The target was a Por secretion system C-terminal sorting domain-containing protein from Bacteroidaceae, possibly just one domain of it.

Target sequence: MDKRSNKTFEFQLDTEKGVLCLSDLLINTMVYLYNDNGYLQVKELCISSSLTLELPKRGTYVLVILHPASEVVVRRIIY

Starting nanobody (VHH): QVQLVESGGGLVQPGRSLRLSCAASGYTKAIILMAWYRQAPGKQRELVASILRDGATKYADSVKGRFTISRDNGKNTVYLQMNSLKPEDTAVYYCNVDNTDYWGQGTQVTVSS

Co-folded model of the target and the binder:
């Protein structure tokens, strides 16, 4: 099975400001952001197509996108 | 090096239950997503269920209501409770962590009358 799902969203990291912007999200998408130690930093139910997340410090994060109609996305974000 | 060891498979009659386990080792970072996949002969490997570190789950439509995924974060172990097994569930079952390309040998589940 191809683990890369058909993407329905885009993300962009502003490496200067540490801002992660998500766009084209399906309505009712759950967005999870973990730090590299596995501690949950963000858990958001998105009722719109976009979400902006601030990354408080340099480091690695794990972004998870979960929606009933799509495959689970796991992305490592390096800031 | 990451190692994934699946266990708990077997030959069972339709309507019976099995419980699968998978232990992950050699993974130095916290494991965020754990998942079960299966592959029947002549078919592509497909997602069965997944579970996040905080407990959120997702299931394939074909197994909803029959299978339950769970995990033990202290042991880096994921489980699949498979109830009401059908011949269509016959496959080699594999676990996966964080959508990586690491795979174990899998565990065979055969459901046959």
């Amino acid at each position: 099975m191809d683990k890369r799902s058909n993407k329905t969203f885009e993300f962009q990291l502003d490496t200067e400001k540490g801002v992660l912007c998500l766009s084209d999200l399906l309505i009712n998408t759950m967005v999870y952001l973990y730090n590299d130690n596995g501690y949950l930093q963000v858990k958001e139910l998105c009722i719109s197509s976009s979400l902006t997340l601030e990354l408080p410090k340099r480091g690695t994060y794990v972004l998870v996108i979960l929606h009933p109609a799509s495959e689970v996305v796991v992305r490592r974000i390096i800031y | 090096q990451v190692q994934l060891v699946e266990s708990g498979g077997g030959l069972v009659q339709p309507g019976r239950s099995l419980r699968l386990s998978c232990a992950a080792s050699g993974y130095t970072k916290a494991i965020i997503l754990m998942a079960w996949y299966r592959q029947a002969p002549g078919k592509q490997r497909e997602l069965v269920a997944s579970i996040l570190r905080d407990g959120a789950t997702k299931y394939a439509d074909s197994v909803k209501g029959r299978f339950t995924i769970s995990r033990d974060n202290g042991k880096n172990t994921v489980y699949l409770q498979m109830n009401s097994l059908k011949p269509e569930d016959t496959a080699v079952y594999y676990c996966n962590v964080d959508n990586t390309d690491y795979w174990g040998q899998g565990t065979q589940v055969t459901v046959s009358s």

The site comprised target strand residues Y32, Y34, K43, V62, V64, L66, V74 and R76, with loop residues including D36, N37, G38, L40, H67 and V72. Numbering is sequential along each chain, not by an antibody scheme, and every substitution was in the binder. All structures and binding outcomes here were computed, not measured.

## Variant 1: A56W, N99M

In the starting design, the first working design, CDR2 residue A56 grazed target Y32 and L66, and CDR3 residue N99 rested on target V74. The pair was flagged for a predicted affinity loss and dropped. W56 reached target L66 and V72, and M99 lay against V73 and V74. The added hydrophobic contact did not explain the loss.

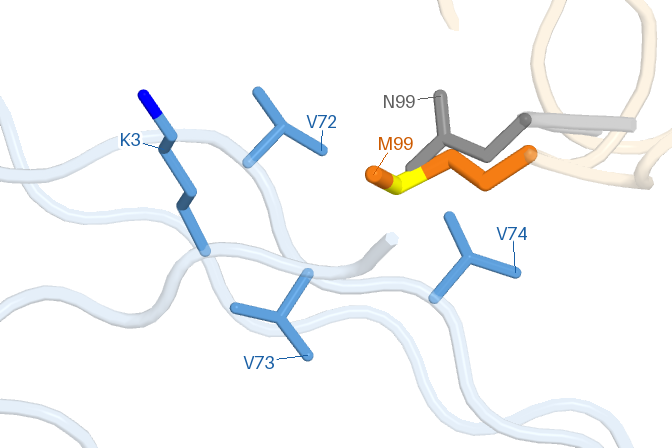
N99M near target K3, V72, V73 and V74, with the old side chain gray, the new one orange and target residues blue. In every panel, a dashed line is a polar contact in that particular model; the text goes by what most predictions agree on, which may be fewer bonds.

## Variant 2: S50I, A56S

In CDR2, S50 only brushed target V72, as A56 did Y32 and L66. These substitutions seemed to help modelled binding, and the variant became the working design. I50 settled against target V72, S56 hydrogen-bonded to Y32 and K43, and binder D54 gained a salt bridge with K43. Each new side chain plausibly suited its neighbours, one nonpolar and one polar.

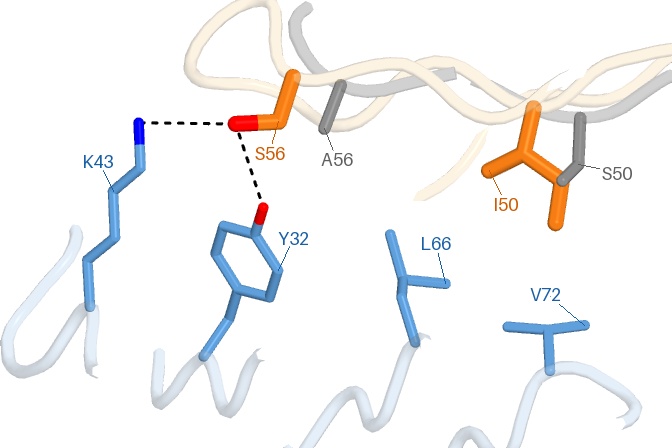
A56S and S50I with target Y32, K43, L66 and V72.

## Variant 3: I32V, L33Y

In CDR1, I32 sat against target Y34 and V62, and L33 against V72. Following the substitutions, predicted binding was reduced, and neither was kept. V32 retained both partners and Y33 touched target V72 and V74, but binder L52 lost contact with target L66. The bulkier tyrosine or shorter valine may have shifted the fit.

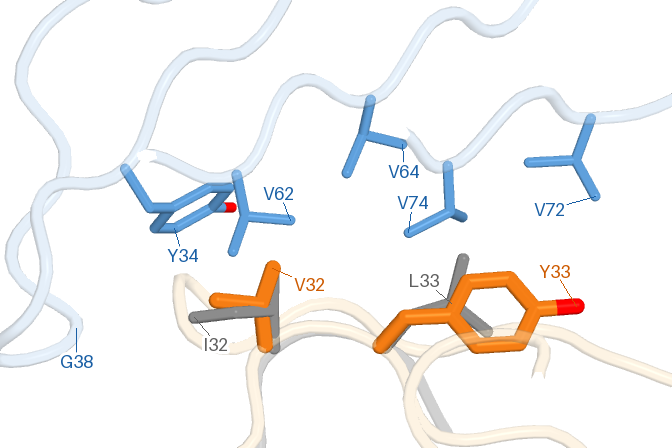
I32V and L33Y with target Y34, V62, V72 and V74.

## Variant 4: K29H, S56D

CDR1 residue K29 formed a salt bridge with target D36 but lay near the like-charged R76. S56 hydrogen-bonded to target Y32 and K43. The flag here was a predicted affinity gain, and both substitutions entered the working design.

H29 rested against target R76, probably easing the repulsion. D56 kept the hydrogen bond to Y32 and took over the K43 salt bridge from binder D54. Better charge matching may have outweighed the lost contacts, which included binder L52 with target L66 and binder R53 with target Y34.

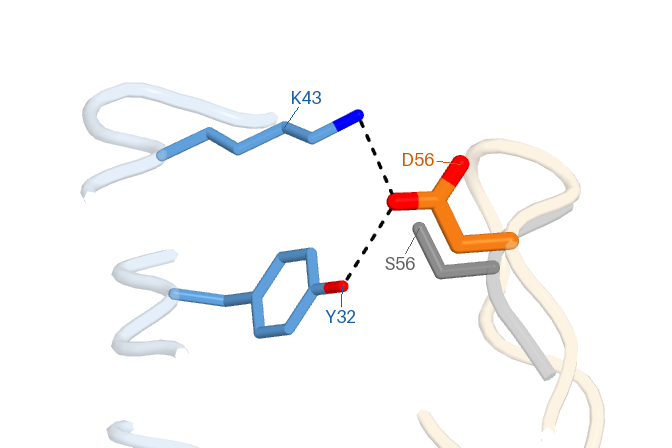
S56D with target Y32 and K43.

## Variant 5: L33Q, D98S

L33 lay on target V74, while CDR3 residue D98 skimmed V74 and R76. The changes appeared to hurt predicted binding severely and were discarded. The variant could not be placed reliably on the target, so its contacts were unknown. A polar glutamine beside a valine, or loss of an acid near an arginine, could have been responsible.

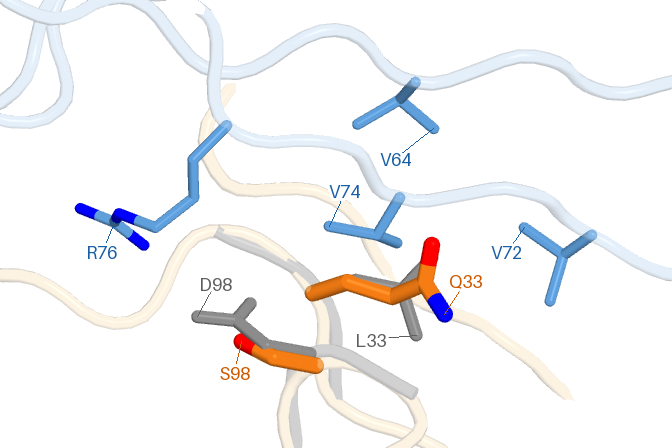
L33Q and D98S laid onto the working design's pose, with target V64, V72, V74 and R76.

## Variant 6: A30N, K58S

A30 in CDR1 touched target N37, and K58 in CDR2 hydrogen-bonded to the backbone of target H67. Afterwards, predicted binding was essentially unaltered, and the working design stood. N30 only grazed target D36, N37, G38 and R76, and S58 had no stable partner. Binder D98 and N99 gained contact with target V74 and V72, respectively. Either this compensated or the original contacts mattered little.

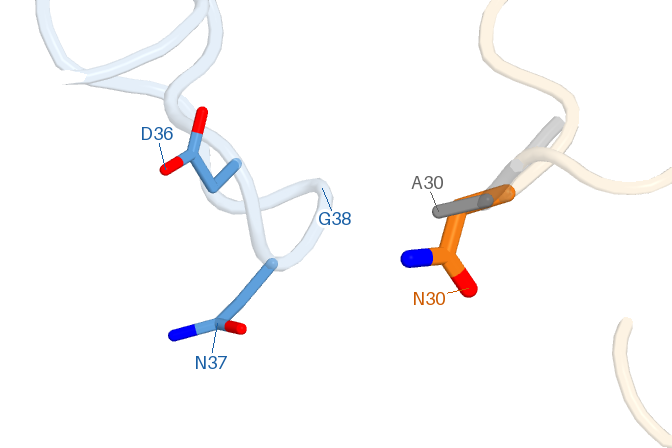
A30N with target D36, N37 and G38.

## Variant 7: Y27T, D56H

CDR1 residue Y27 lightly touched target R76, while D56 engaged Y32 and K43. This variant drew a flag for lower predicted affinity and was set aside. T27 made no lasting contact. H56 kept the hydrogen bond to target Y32 but not the salt bridge, and binder D54 left target L40. Removing the charge opposite K43 probably contributed.

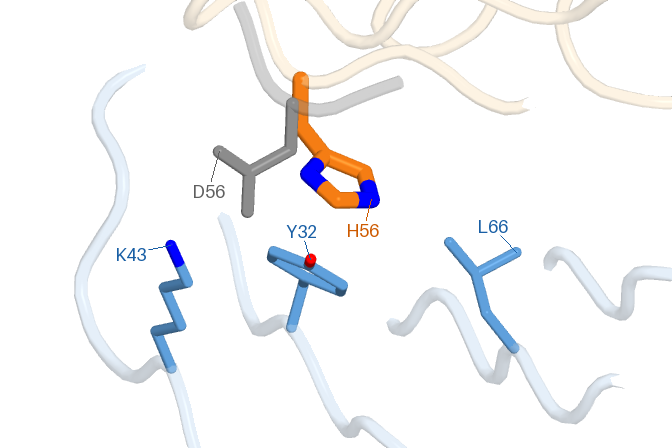
D56H with target Y32, K43 and L66.

## Variant 8: I50T, D56E

I50 covered target V72, and D56 bonded to Y32 and K43. The pair seemed to hurt modelled binding greatly and was not kept. T50 scarcely reached V72, and binder D54 lost target L40, although E56 preserved both the hydrogen bond and the salt bridge. Lost hydrophobic cover was a likely cause, though the longer acid may also have strained the loop.

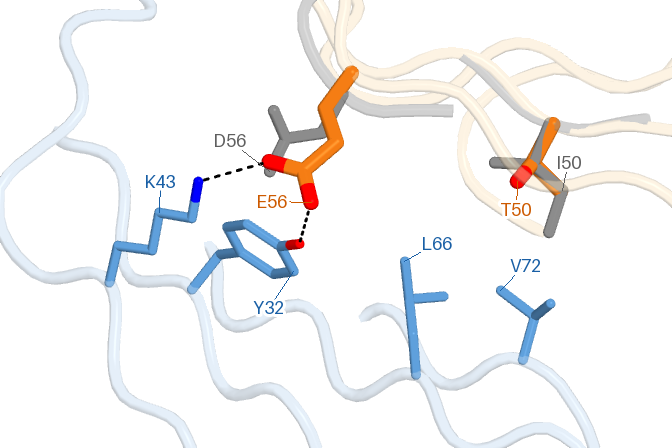
D56E and I50T with target Y32, K43, L66 and V72.

## Variant 9: I32H, R53N

I32 nestled among target Y34, G38 and V62, and CDR2 residue R53 touched G38. With these substitutions, predicted binding was sharply reduced, and the working design stayed.

H32 kept its neighbours and hydrogen-bonded to the target N35 backbone, while N53 met Y34 and bonded to the G38 backbone. Binder L52 and D54 regained target L66 and K43, respectively, but binder L33 lost V74. The mostly added contacts explained little, though burying a polar ring in place of isoleucine may have been costly.

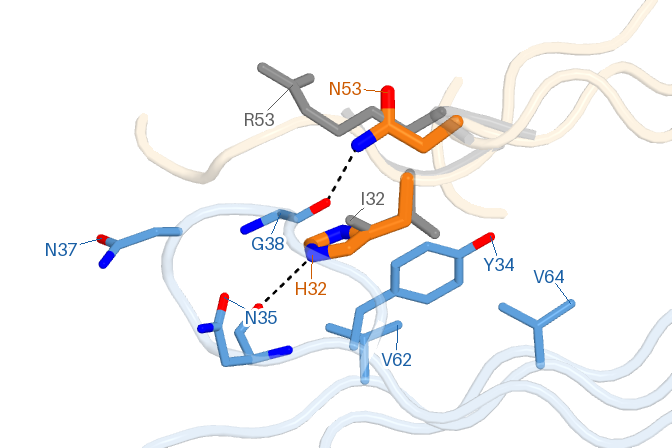
I32H and R53N with target Y34, N35, G38 and V62.

## Variant 10: D56E, N99Q

D56 held target Y32 and K43, while N99 hydrogen-bonded to the V72 backbone and lay on V74. The variant was flagged for a predicted drop in affinity and was not adopted. Q99 reproduced the asparagine's contacts and binder K58 gained target P68, but E56 merely leaned on Y32, without its polar bonds. Since glutamate had kept those bonds in variant 8, its extra length perhaps made them less dependable.

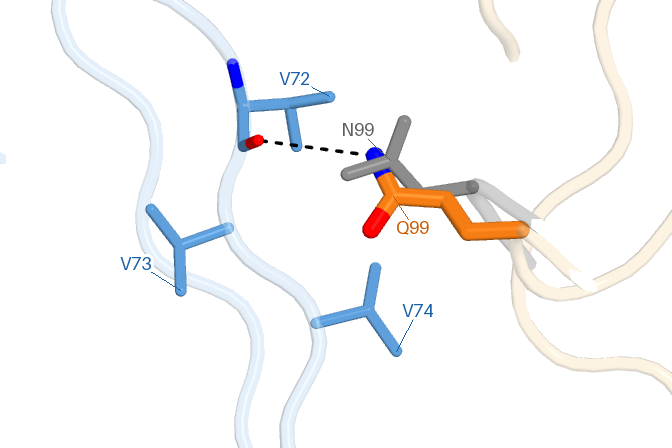
N99Q with target V72, V73 and V74.

## Variant 11: I32S, K58S

I32 contacted target Y34, G38 and V62, and K58 bonded to the H67 backbone. In the model, the changes seemed to hurt binding badly, and both were dropped. S32 reached only Y34, S58 had no steady partner, and binder L33 lost target V74. Because K58S had been tolerated in variant 6, I32S was the likelier cause, presumably by leaving a hydrophobic gap.

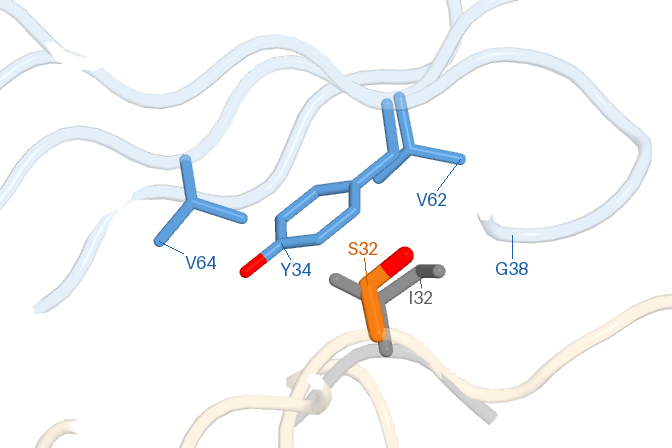
I32S with target Y34, G38, V62 and V64.

## Variant 12: Y27W, L52D

Y27 brushed target R76, and CDR2 residue L52 lay across Y32 and V64. Following the pair, predicted binding fell steeply, and the working design was retained. No dependable binding geometry emerged. Placing a charge against a nonpolar surface seemed the likelier problem, although the tryptophan could not be excluded.

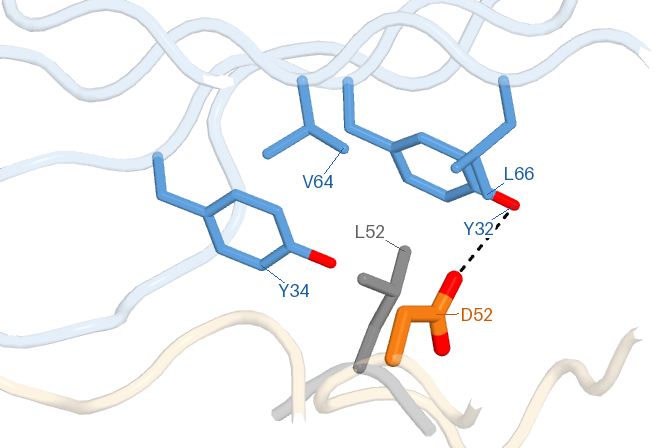
L52D laid onto the working design's pose, with target Y32, Y34, V64 and L66.

## Variant 13: L33Y, D56N

L33 rested on target V74, and D56 paired with K43 and Y32. The flag was for a large predicted affinity loss, so neither was carried forward. Y33 again touched target V72 and V74. N56 offered K43 only a neutral hydrogen bond and no longer bonded to Y32, while binder D54 lost target L40. The missing charge may have compounded a poorly fitting tyrosine.

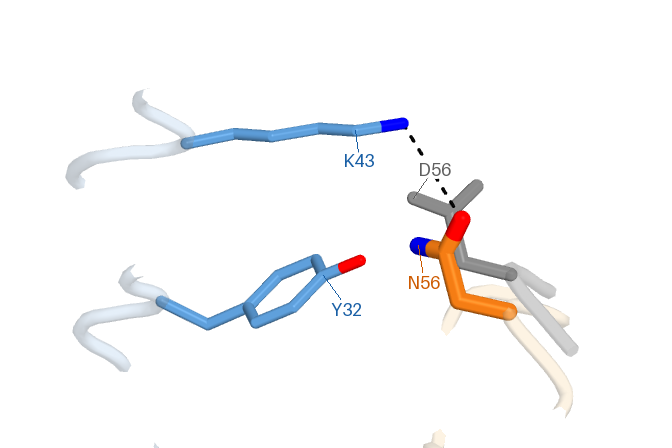
D56N with target Y32 and K43.

## Variant 14: D98F, N99V

D98 skimmed target V74 and R76, while N99 touched V74 and bonded to the V72 backbone. The substitutions looked very harmful to predicted binding and were discarded. Both new residues only grazed V74. Binder H29 also lost target R76, and binder L33 lost V74. Valine's side chain cannot hydrogen-bond, and losing that link, or the acid near R76, may have loosened this edge.

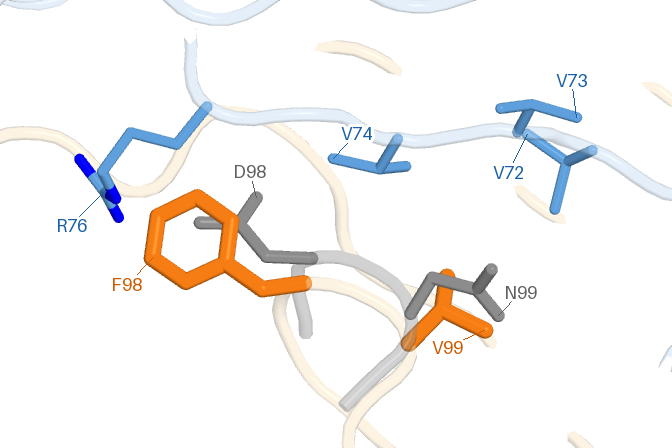
D98F and N99V with target V72, V73, V74 and R76.

## Variant 15: H29W, R53Q

H29 lay against target R76, and R53 against G38. After these changes, predicted binding was reduced, leaving the working design in place. W29 touched target T60 as well as R76, whereas Q53 only brushed Y34 and G38. The larger ring evidently brought no net benefit alongside the looser contact at binder position 53, but the contacts did not settle the cause.

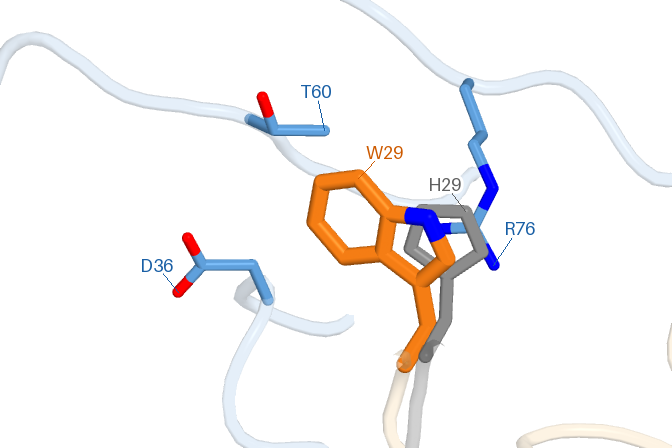
H29W with target D36, T60 and R76.

## Variant 16: L52Y, D54T

In CDR2, L52 spanned target Y32 and V64, while D54 hydrogen-bonded to Y34 and touched L40. A large predicted affinity loss was flagged, and the variant was dropped. The model gave no trustworthy complex. Tyrosine may have been too bulky for the leucine's place, or threonine unable to replace the aspartate's bond.

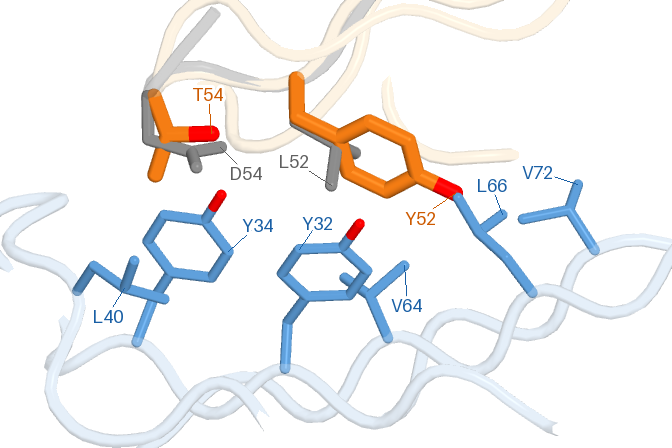
L52Y and D54T laid onto the working design's pose, with target Y32, Y34, L40 and V64.

## Final design and what the predictions favored

Variant 4 was the best overall, carrying K29H, S50I and A56D (by way of serine). It had a confidently modelled interface and far better predicted binding than the start.

Final sequence: QVQLVESGGGLVQPGRSLRLSCAASGYTHAIILMAWYRQAPGKQRELVAIILRDGDTKYADSVKGRFTISRDNGKNTVYLQMNSLKPEDTAVYYCNVDNTDYWGQGTQVTVSS

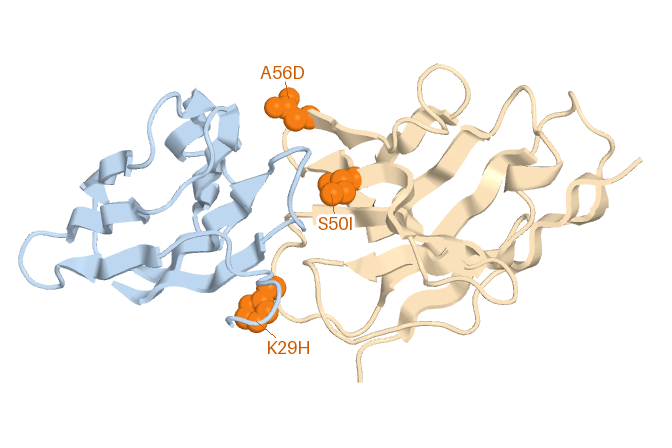
The final complex, target pale blue and binder pale orange, with side chains that differ from the start as orange spheres.

Substitutions were always paired, so preferences at single positions remain inferences. The predictions favored medium-sized aliphatic side chains at the centre: binder I32 against target Y34 and V62, L33 against V74, I50 against V72, and L52 against Y32 and V64.

Around these, they favored short polar residues: binder D56 pairing with target K43 and Y32, D54 bonding to Y34, and N99 bonding to the V72 backbone. Near target R76, they favored histidine over lysine or tryptophan at binder position 29, and keeping D98. Binder R53 was best left beside target G38, while A30 and K58 tolerated a joint change.

The predictions argued against shrinking the central residues, making them polar or swapping in aromatic rings, and against neutralizing or lengthening D56. Additional contacts alone did not reliably improve predicted binding.